A phenylalanine on one of the target's helices lies in the middle of this binding site, with a second phenylalanine and a proline nearby and charged residues around the rim. The target is a prolyl 3,4-dihydroxylase TPA1/OFD1 N-terminal domain-containing protein from Morganellaceae, and the sequence shown may be just one domain of it.

Target sequence: MSIKDLHAAFKNKGYVSFSIDEFFPEFSFFSDNFNSINDSEWSYIIKNRYGEHDFYLSENSMEEIEREKLLSFEDYNNGVFSFSFRRLPDNDRSGKITYFSAIKDIVGSEKFKSFLTSITGRKIKKMALLYLNRFDKGDFLTTHCDPGESFGIVINLTDNWNPNHGGLTVILDNERKFIVDTLVPYNLTTLIFDTSEKEIPHFVSMVTAESKKKRMALVVRYD

The binder is a 63-residue minibinder that meets the site with two helices.

Starting design: MTKKERIQEILDKFNKKNKVFLPKWAKIFEENGGGDQDLKDFASALKTALKVLKMQIQEVLDD

Predicted structure:
Amino acid sequence: MSIKDLHAAFKNKGYVSFSIDEFFPEFSFFSDNFNSINDSEWSYIIKNRYGEHDFYLSENSMEEIEREKLLSFEDYNNGVFSFSFRRLPDNDRSGKITYFSAIKDIVGSEKFKSFLTSITGRKIKKMALLYLNRFDKGDFLTTHCDPGESFGIVINLTDNWNPNHGGLTVILDNERKFIVDTLVPYNLTTLIFDTSEKEIPHFVSMVTAESKKKRMALVVRYD
Amino acid sequence: MTKKERIQEILDKFNKKNKVFLPKWAKIFEENGGGDQDLKDFASALKTALKVLKMQIQEVLDD
Repeated sequence: MSIKDLHAAFKNKGYVSFSIDEFFPEFSFFSDNFNSINDSEWSYIIKNRYGEHDFYLSENSMEEIEREKLLSFEDYNNGVFSFSFRRLPDNDRSGKITYFSAIKDIVGSEKFKSFLTSITGRKIKKMALLYLNRFDKGDFLTTHCDPGESFGIVINLTDNWNPNHGGLTVILDNERKFIVDTLVPYNLTTLIFDTSEKEIPHFVSMVTAESKKKRMALVVRYD
Repeated sequence: MTKKERIQEILDKFNKKNKVFLPKWAKIFEENGGGDQDLKDFASALKTALKVLKMQIQEVLDD
């Protein structure tokens, strides 16, 4: 797809998907980089009826984390907005905050911002938020919208994902009744989506199998 | 796995990624005309690839 085609799709639907390596082949180097990050660096980010919190094994017992995950799963079963997955924020929790250095050189660059402006038609003031998501077996994110900032980008960084294992990004219509699109998180598959003008209801289906290669994505919000 | 074996695995994976990365850039050059800006963009992309490799090797050394 050309930039013109991506722009037309974003303007019409409020989102567009494509493979980022058609424009920035250097993203292909990152999946192995992030997959090697020590498990303890990843929070358990959990949303249940009592709120949304990041839990770390350095500060929380596994028993406490498992209890919060069980509550989120009960809410999932009851059709209530909930989630449980792993997150690596761009901060210096461990004193070893170099994980994002190389990828920030790309996603914070003027070239990349100009590329995004060409697709969205929106001027970018700053990169407002950056983190990695990782979905292990049993992890999920129920239907929601992401209001705030101007737009977001999700870049999948998972080699050899098996679509039978879930972790699919499913986009619904505004009434949250019908599927309008389903995106397999193949490596380098990228979604740009509106967060300010159009609602884009979506969920990530539960990951149902163990995998050596984790379902991972980079999430960036631009203002 | 020894540090030597871990580094060899990193290099092997880097070489495999290059077999996709370099032809995709050659296609970008052909489509865009291969001017000065295309060369600067490729140099920046290659710098990024090498930075990732360096970070992976450093992680092994720091372990």

Every structure and binding outcome here is computed, and none is measured. Each trial alters the running best, which at first is the starting design.

## Trial 1: Asp41

What happens to affinity when aspartate 41 to glutamate is introduced into the binder's second helix?

Prediction: Affinity falls sharply. Asp41 forms a salt bridge with the target's Lys111, whereas the glutamate variant cannot be placed reliably on the target. Since the charge is unchanged, the extra length may be the problem.

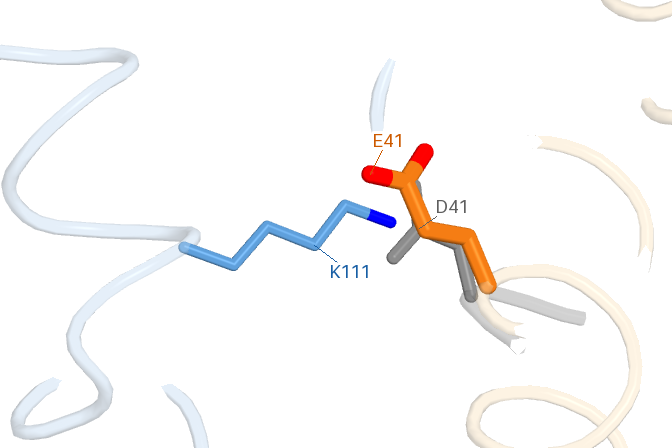
Aspartate 41 to glutamate beside the target's Lys111, with the old side chain gray, the new one orange and target residues blue. These views use one predicted model apiece and draw its polar contacts as dashes; the text goes by what most predictions agree on, which may be fewer bonds.

## Trial 2: Phe14 and Lys17

Do phenylalanine 14 to leucine and lysine 17 to glutamine, both in the first helix, together reduce the binder's hold?

Prediction: Yes, the hold is reduced. Phe14 rests against the target's Phe29, which leucine only grazes. Gln17 keeps the hydrogen bond to the target's Ser28 backbone but, being neutral, loses the salt bridge to Asp159. Either change could be responsible.

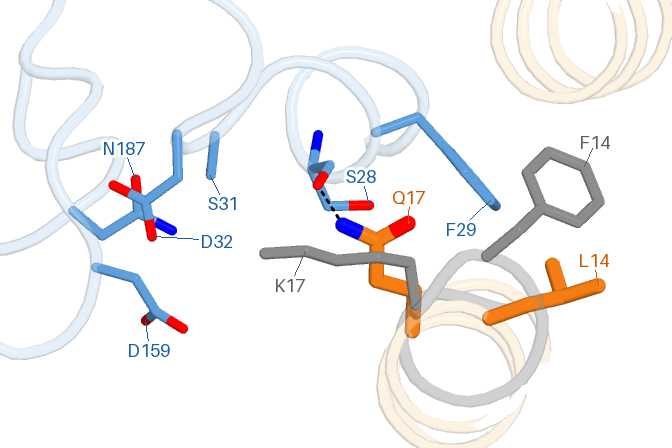
Phenylalanine 14 to leucine and lysine 17 to glutamine, near the target's Ser28, Phe29 and Asp159.

## Trial 3: Phe21

What consequence does phenylalanine 21 to leucine, in the first helix, have for binding?

Prediction: Binding becomes much weaker. The ring spans the target's Pro25, Glu26 and Phe29, while leucine misses Glu26. The binder's Lys17 also loses its salt bridge. A broad, flat side chain seems to suit this surface.

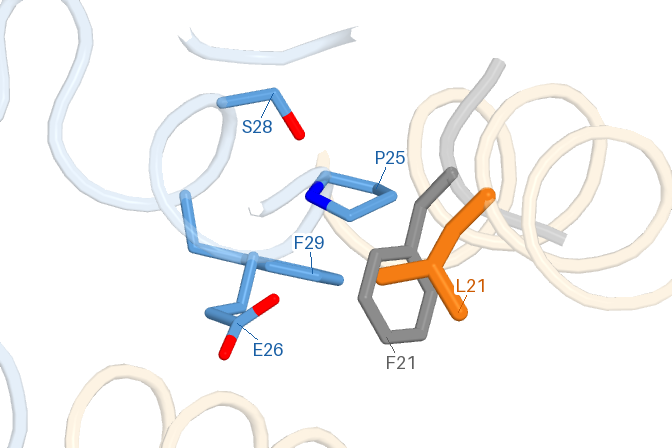
Phenylalanine 21 to leucine, with the target's Pro25, Glu26 and Phe29.

## Trial 4: Lys17

Is the lysine 17 to tyrosine variant a stronger or weaker binder than the running best?

Prediction: Far weaker. Lysine lies along the target's Ser28 and Phe29 and pairs with Asp159. With tyrosine, no trustworthy complex emerges, perhaps because a rigid ring cannot follow the path of a flexible chain.

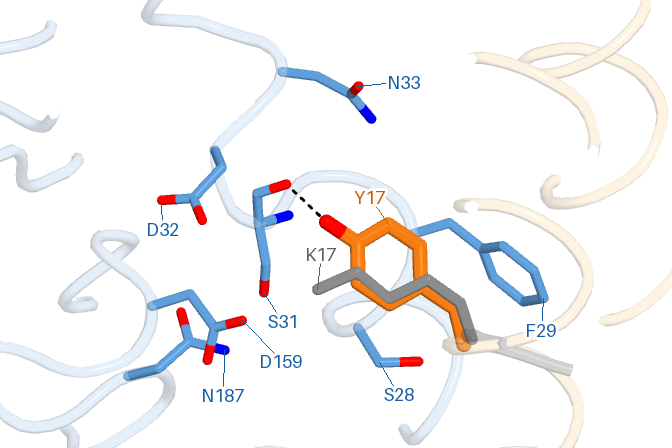
Lysine 17 to tyrosine, near the target's Ser28, Phe29 and Asp159.

## Trial 5: Gln56

Does glutamine 56 to isoleucine, late in the second helix, sacrifice binding strength?

Prediction: Yes, a great deal. Gln56 sits against the target's Asn33, and the variant's position on the target is uncertain. A branched, oily side chain may be a poor partner for that polar amide.

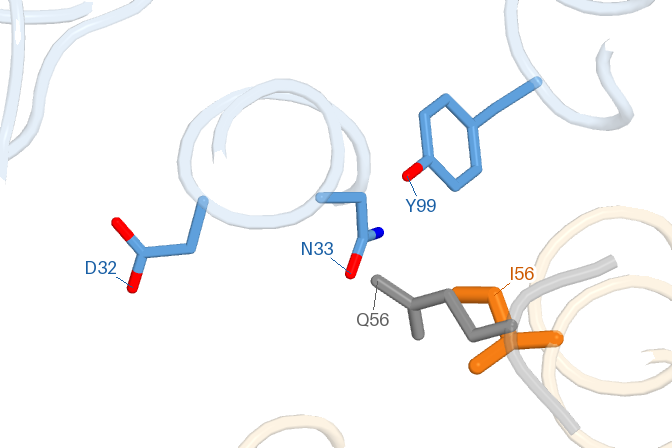
Glutamine 56 to isoleucine, with the target's Asp32, Asn33 and Tyr99.

## Trial 6: Lys24 and Met55

Does combining lysine 24 to tyrosine with methionine 55 to glutamine, one change in each helix, enhance affinity?

Prediction: No, affinity is diminished. Tyr24 trades a salt bridge with the target's Asp21 for a hydrogen bond to its Phe23 backbone, and the binder's Trp25 and Ile28 lose their packing against the target's Pro25. Gln55 keeps methionine's contact with the target's Tyr99 and adds a hydrogen bond to Thr98. The losses appear to outweigh the gains, though neither change is tested alone.

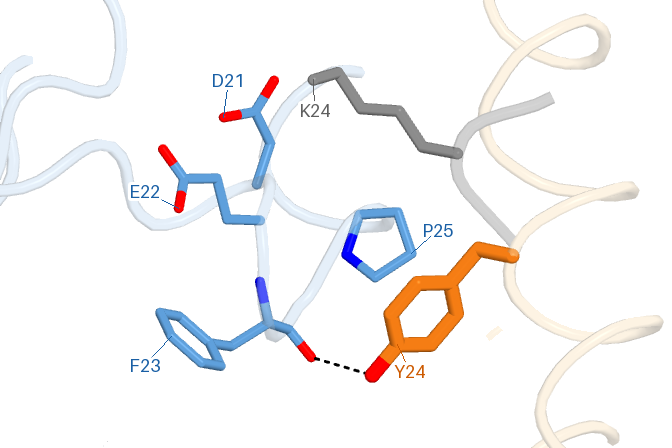
Lysine 24 to tyrosine, with the target's Asp21, Phe23 and Pro25.

## Trial 7: Phe14

What happens to affinity when phenylalanine 14 to leucine is introduced alone?

Prediction: Affinity falls steeply. Without the ring that meets the target's Phe29, the binder has no dependable placement, suggesting that this aromatic pairing matters. The contacts do not explain why the same change costs less alongside Gln17 in trial 2.

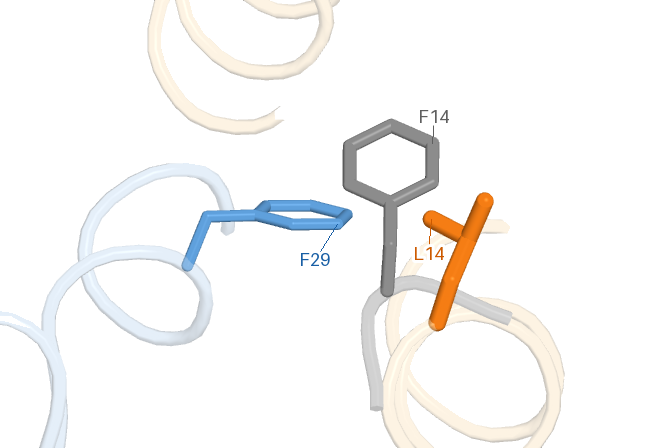
Phenylalanine 14 to leucine, beside the target's Phe29.

## Trial 8: Asn18

Does asparagine 18 to leucine, in the first helix, loosen the binder's hold?

Prediction: No, the hold becomes firmer. Both side chains only brush the target's Phe29. Elsewhere, the binder's Lys13 gains a salt bridge to the target's Asp32 while Lys17 loses its own to Asp159. Leucine may help by favoring a helix and offering a nonpolar surface near Phe29. The change is carried forward.

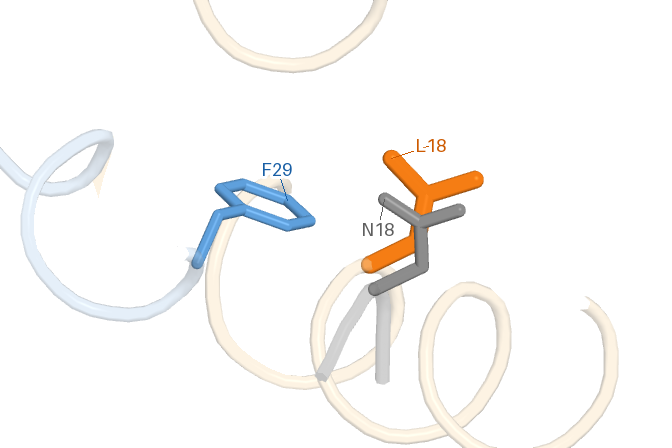
Asparagine 18 to leucine, beside the target's Phe29.

## Trial 9: Lys4

What consequence does lysine 4 to alanine, early in the first helix, have for binding?

Prediction: Essentially none. Neither residue makes lasting contact with the target. The binder's Lys13 loses its new salt bridge, which suggests that bridge contributes little. The running best keeps Lys4.

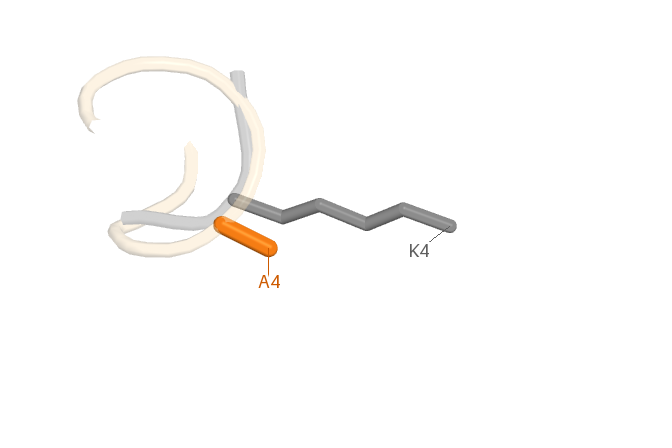
Lysine 4 to alanine, with no target residue close enough to draw.

## Trial 10: Asp41

Is the aspartate 41 to tyrosine variant a stronger or weaker binder than the running best?

Prediction: Much weaker. Tyrosine touches the target's Phe24, Glu26 and Lys111 and hydrogen-bonds to Glu26, but it cannot form the salt bridge to Lys111. The binder's Asp38 takes over that pairing, while its Lys51 loses a bridge to the target's Asp105. Together with trial 1, this suggests that position 41 needs a short acidic side chain.

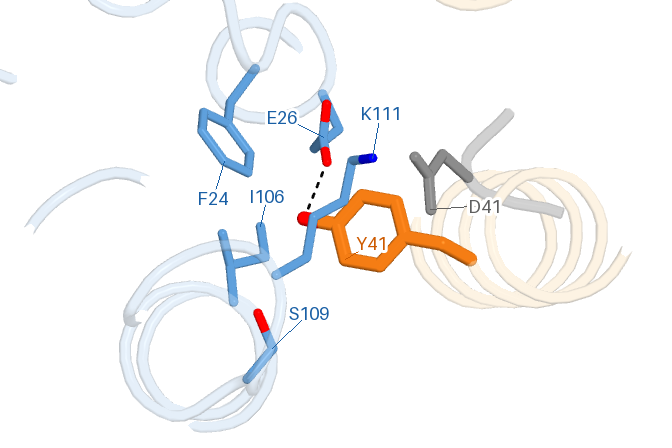
Aspartate 41 to tyrosine, with the target's Phe24, Glu26 and Lys111.

## Trial 11: Thr48

Does threonine 48 to phenylalanine, midway along the second helix, sacrifice binding strength?

Prediction: Yes, heavily. Threonine nestles against the target's Phe30 and Ile106, and the ring also reaches Glu26 and Ala102. However, the binder's Lys51 and Val52 lose contact with the target's Ala102 and Phe29, respectively. The added bulk probably displaces these neighbors.

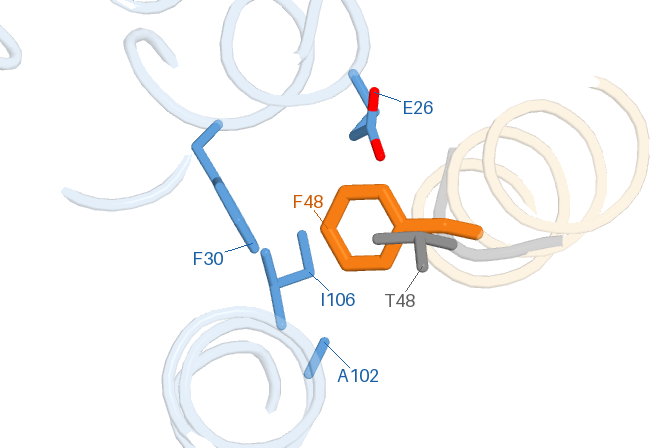
Threonine 48 to phenylalanine, among the target's Glu26, Phe30, Ala102 and Ile106.

## Trial 12: Val52

Does valine 52 to aspartate, one helical turn further along, enhance affinity?

Prediction: No, affinity is greatly diminished. Valine fits against the target's Phe29 and Phe30. Aspartate gains a hydrogen bond to the target's Asn33 but leaves Phe29, and burying a charge beside aromatic rings is likely costly.

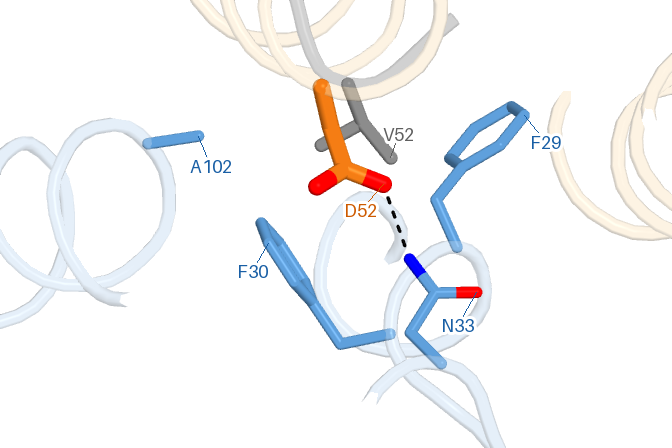
Valine 52 to aspartate, with the target's Phe29, Phe30 and Asn33.

## Trial 13: Phe21

What happens to affinity when the binder receives phenylalanine 21 to isoleucine?

Prediction: Affinity drops a long way. Like leucine, isoleucine keeps the target's Pro25 and Phe29 within reach but loses Glu26. Being hydrophobic is apparently not enough to replace the ring.

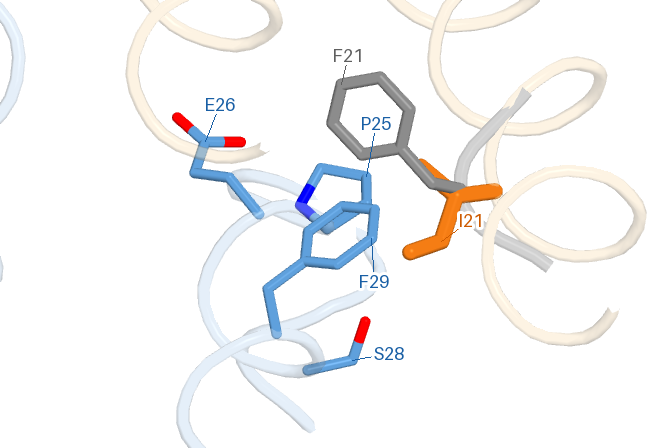
Phenylalanine 21 to isoleucine, with the target's Pro25, Glu26 and Phe29.

## Trial 14: Ala45

Does alanine 45 to tyrosine, in the second helix, reduce the binder's hold?

Prediction: Yes, severely. Alanine's methyl group lies against the target's Glu26, and the variant has no convincing bound arrangement. There is probably too little room for a ring.

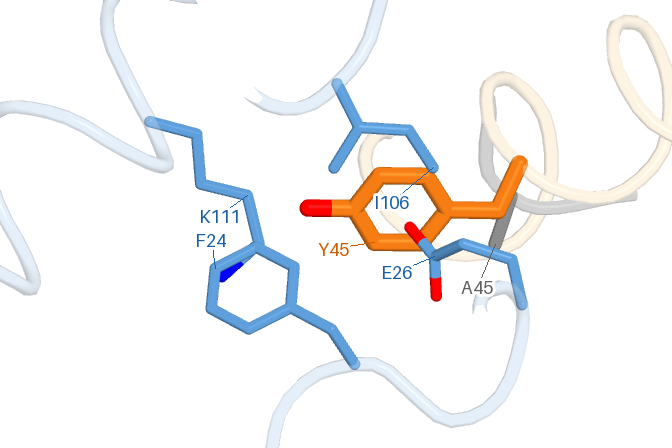
Alanine 45 to tyrosine, with the variant laid onto the earlier design's pose near the target's Phe24, Glu26, Ile106 and Lys111.

## Trial 15: Leu18 and Ser44

What consequence do leucine 18 to phenylalanine and serine 44 to alanine have together?

Prediction: Binding becomes stronger. Position 18 still only skims the target's Phe29, and position 44, in the second helix, has no steady contact before or after. The binder's Ile28 gains contact with the target's Glu22, but the contacts offer no clear explanation, and neither change can be credited alone. Both are carried forward.

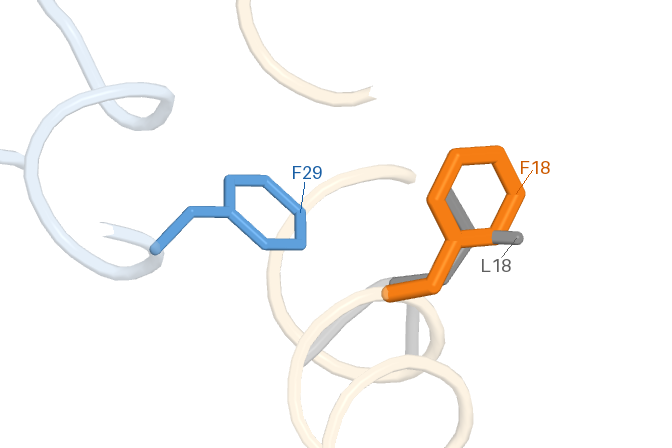
Leucine 18 to phenylalanine, beside the target's Phe29.

## Trial 16: Thr48

Is the threonine 48 to valine variant a stronger or weaker binder than the running best?

Prediction: Stronger. Both residues touch the target's Phe30 and Ile106. Valine has nearly threonine's shape, with a methyl in place of the hydroxyl, so it probably suits this oily patch without the crowding suspected in trial 11. Val48 joins the running best.

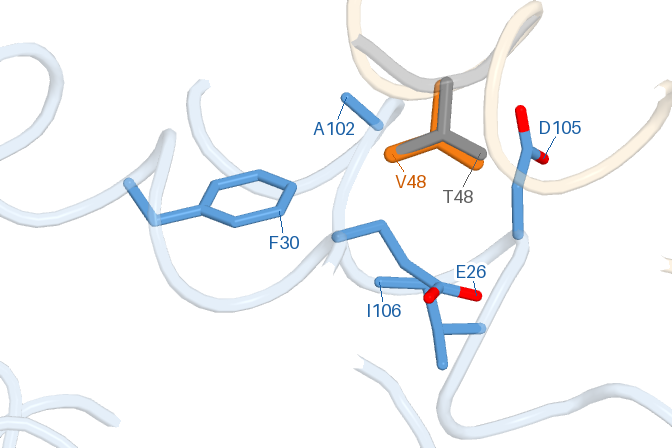
Threonine 48 to valine, with the target's Phe30, Ala102 and Ile106.

## Trial 17: Met55

Does methionine 55 to isoleucine sacrifice binding strength?

Prediction: No, strength is roughly preserved. In the running best, Met55 makes only glancing contact around the target's Asn33, Tyr99 and Ala102. Isoleucine is similarly peripheral, which may explain the tolerance. Met55 stays.

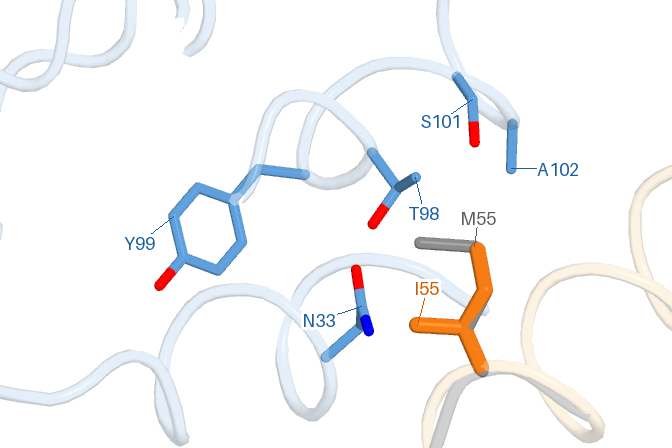
Methionine 55 to isoleucine, near the target's Asn33, Tyr99, Ser101 and Ala102.

## Trial 18: Lys24

Does the lysine 24 to phenylalanine variant show enhanced affinity over the running best?

Prediction: No, affinity is much diminished. The ring meets the target's Phe23 and Pro25, but the salt bridge to Asp21 disappears, as does the contact between the binder's Trp25 and the target's Pro25. Both losses also accompany tyrosine in trial 6, suggesting that a ring cannot make up for this lysine.

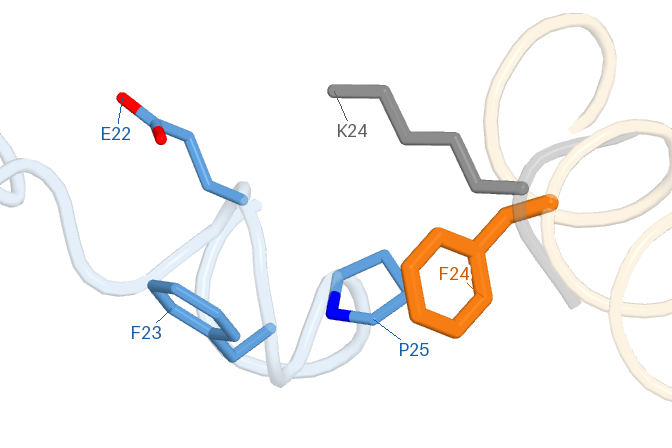
Lysine 24 to phenylalanine, with the old binder laid onto the new pose near the target's Glu22, Phe23 and Pro25.

## The best design

The best design comes from trial 16 and is predicted to bind far better than the start, with a confidently modelled interface. Its net changes are asparagine 18 to phenylalanine, serine 44 to alanine and threonine 48 to valine.

Final design: MTKKERIQEILDKFNKKFKVFLPKWAKIFEENGGGDQDLKDFAAALKVALKVLKMQIQEVLDD

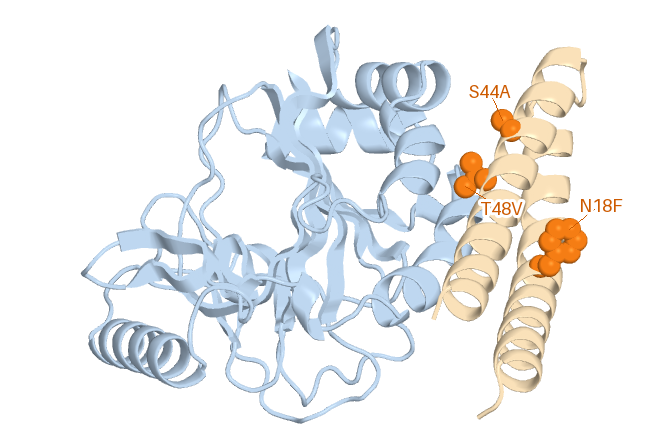
The whole final complex, with the target pale blue, the binder pale orange and side chains that differ from the start as orange spheres.

## What this target wants

The predictions favor a closely fitted nonpolar center. The binder's Phe14 and Phe21 supply rings against the target's Phe29, with Phe21 extending over Pro25 and Glu26. Compact valines at binder positions 48 and 52 cover the target's Phe29, Phe30 and Ile106, and a small alanine suits position 45. A hydrophobic residue is favored at binder position 18, although it hardly reaches the target.

Around that center, the predictions favor polar partners: the binder's Lys24 for the target's Asp21, its short Asp41 for Lys111, its Gln56 for Asn33, and its flexible Lys17 for the Ser28 backbone and, in the final design, Ser31 and Asp32. Binder positions 4 and 55 each tolerate the single change tried.

The predictions argue against replacing the binder's central rings with aliphatic side chains, putting an acid at 52 or isoleucine at 56, lengthening Asp41, and adding rings at 17, 24, 41, 45 or 48, even where a ring touches more of the target.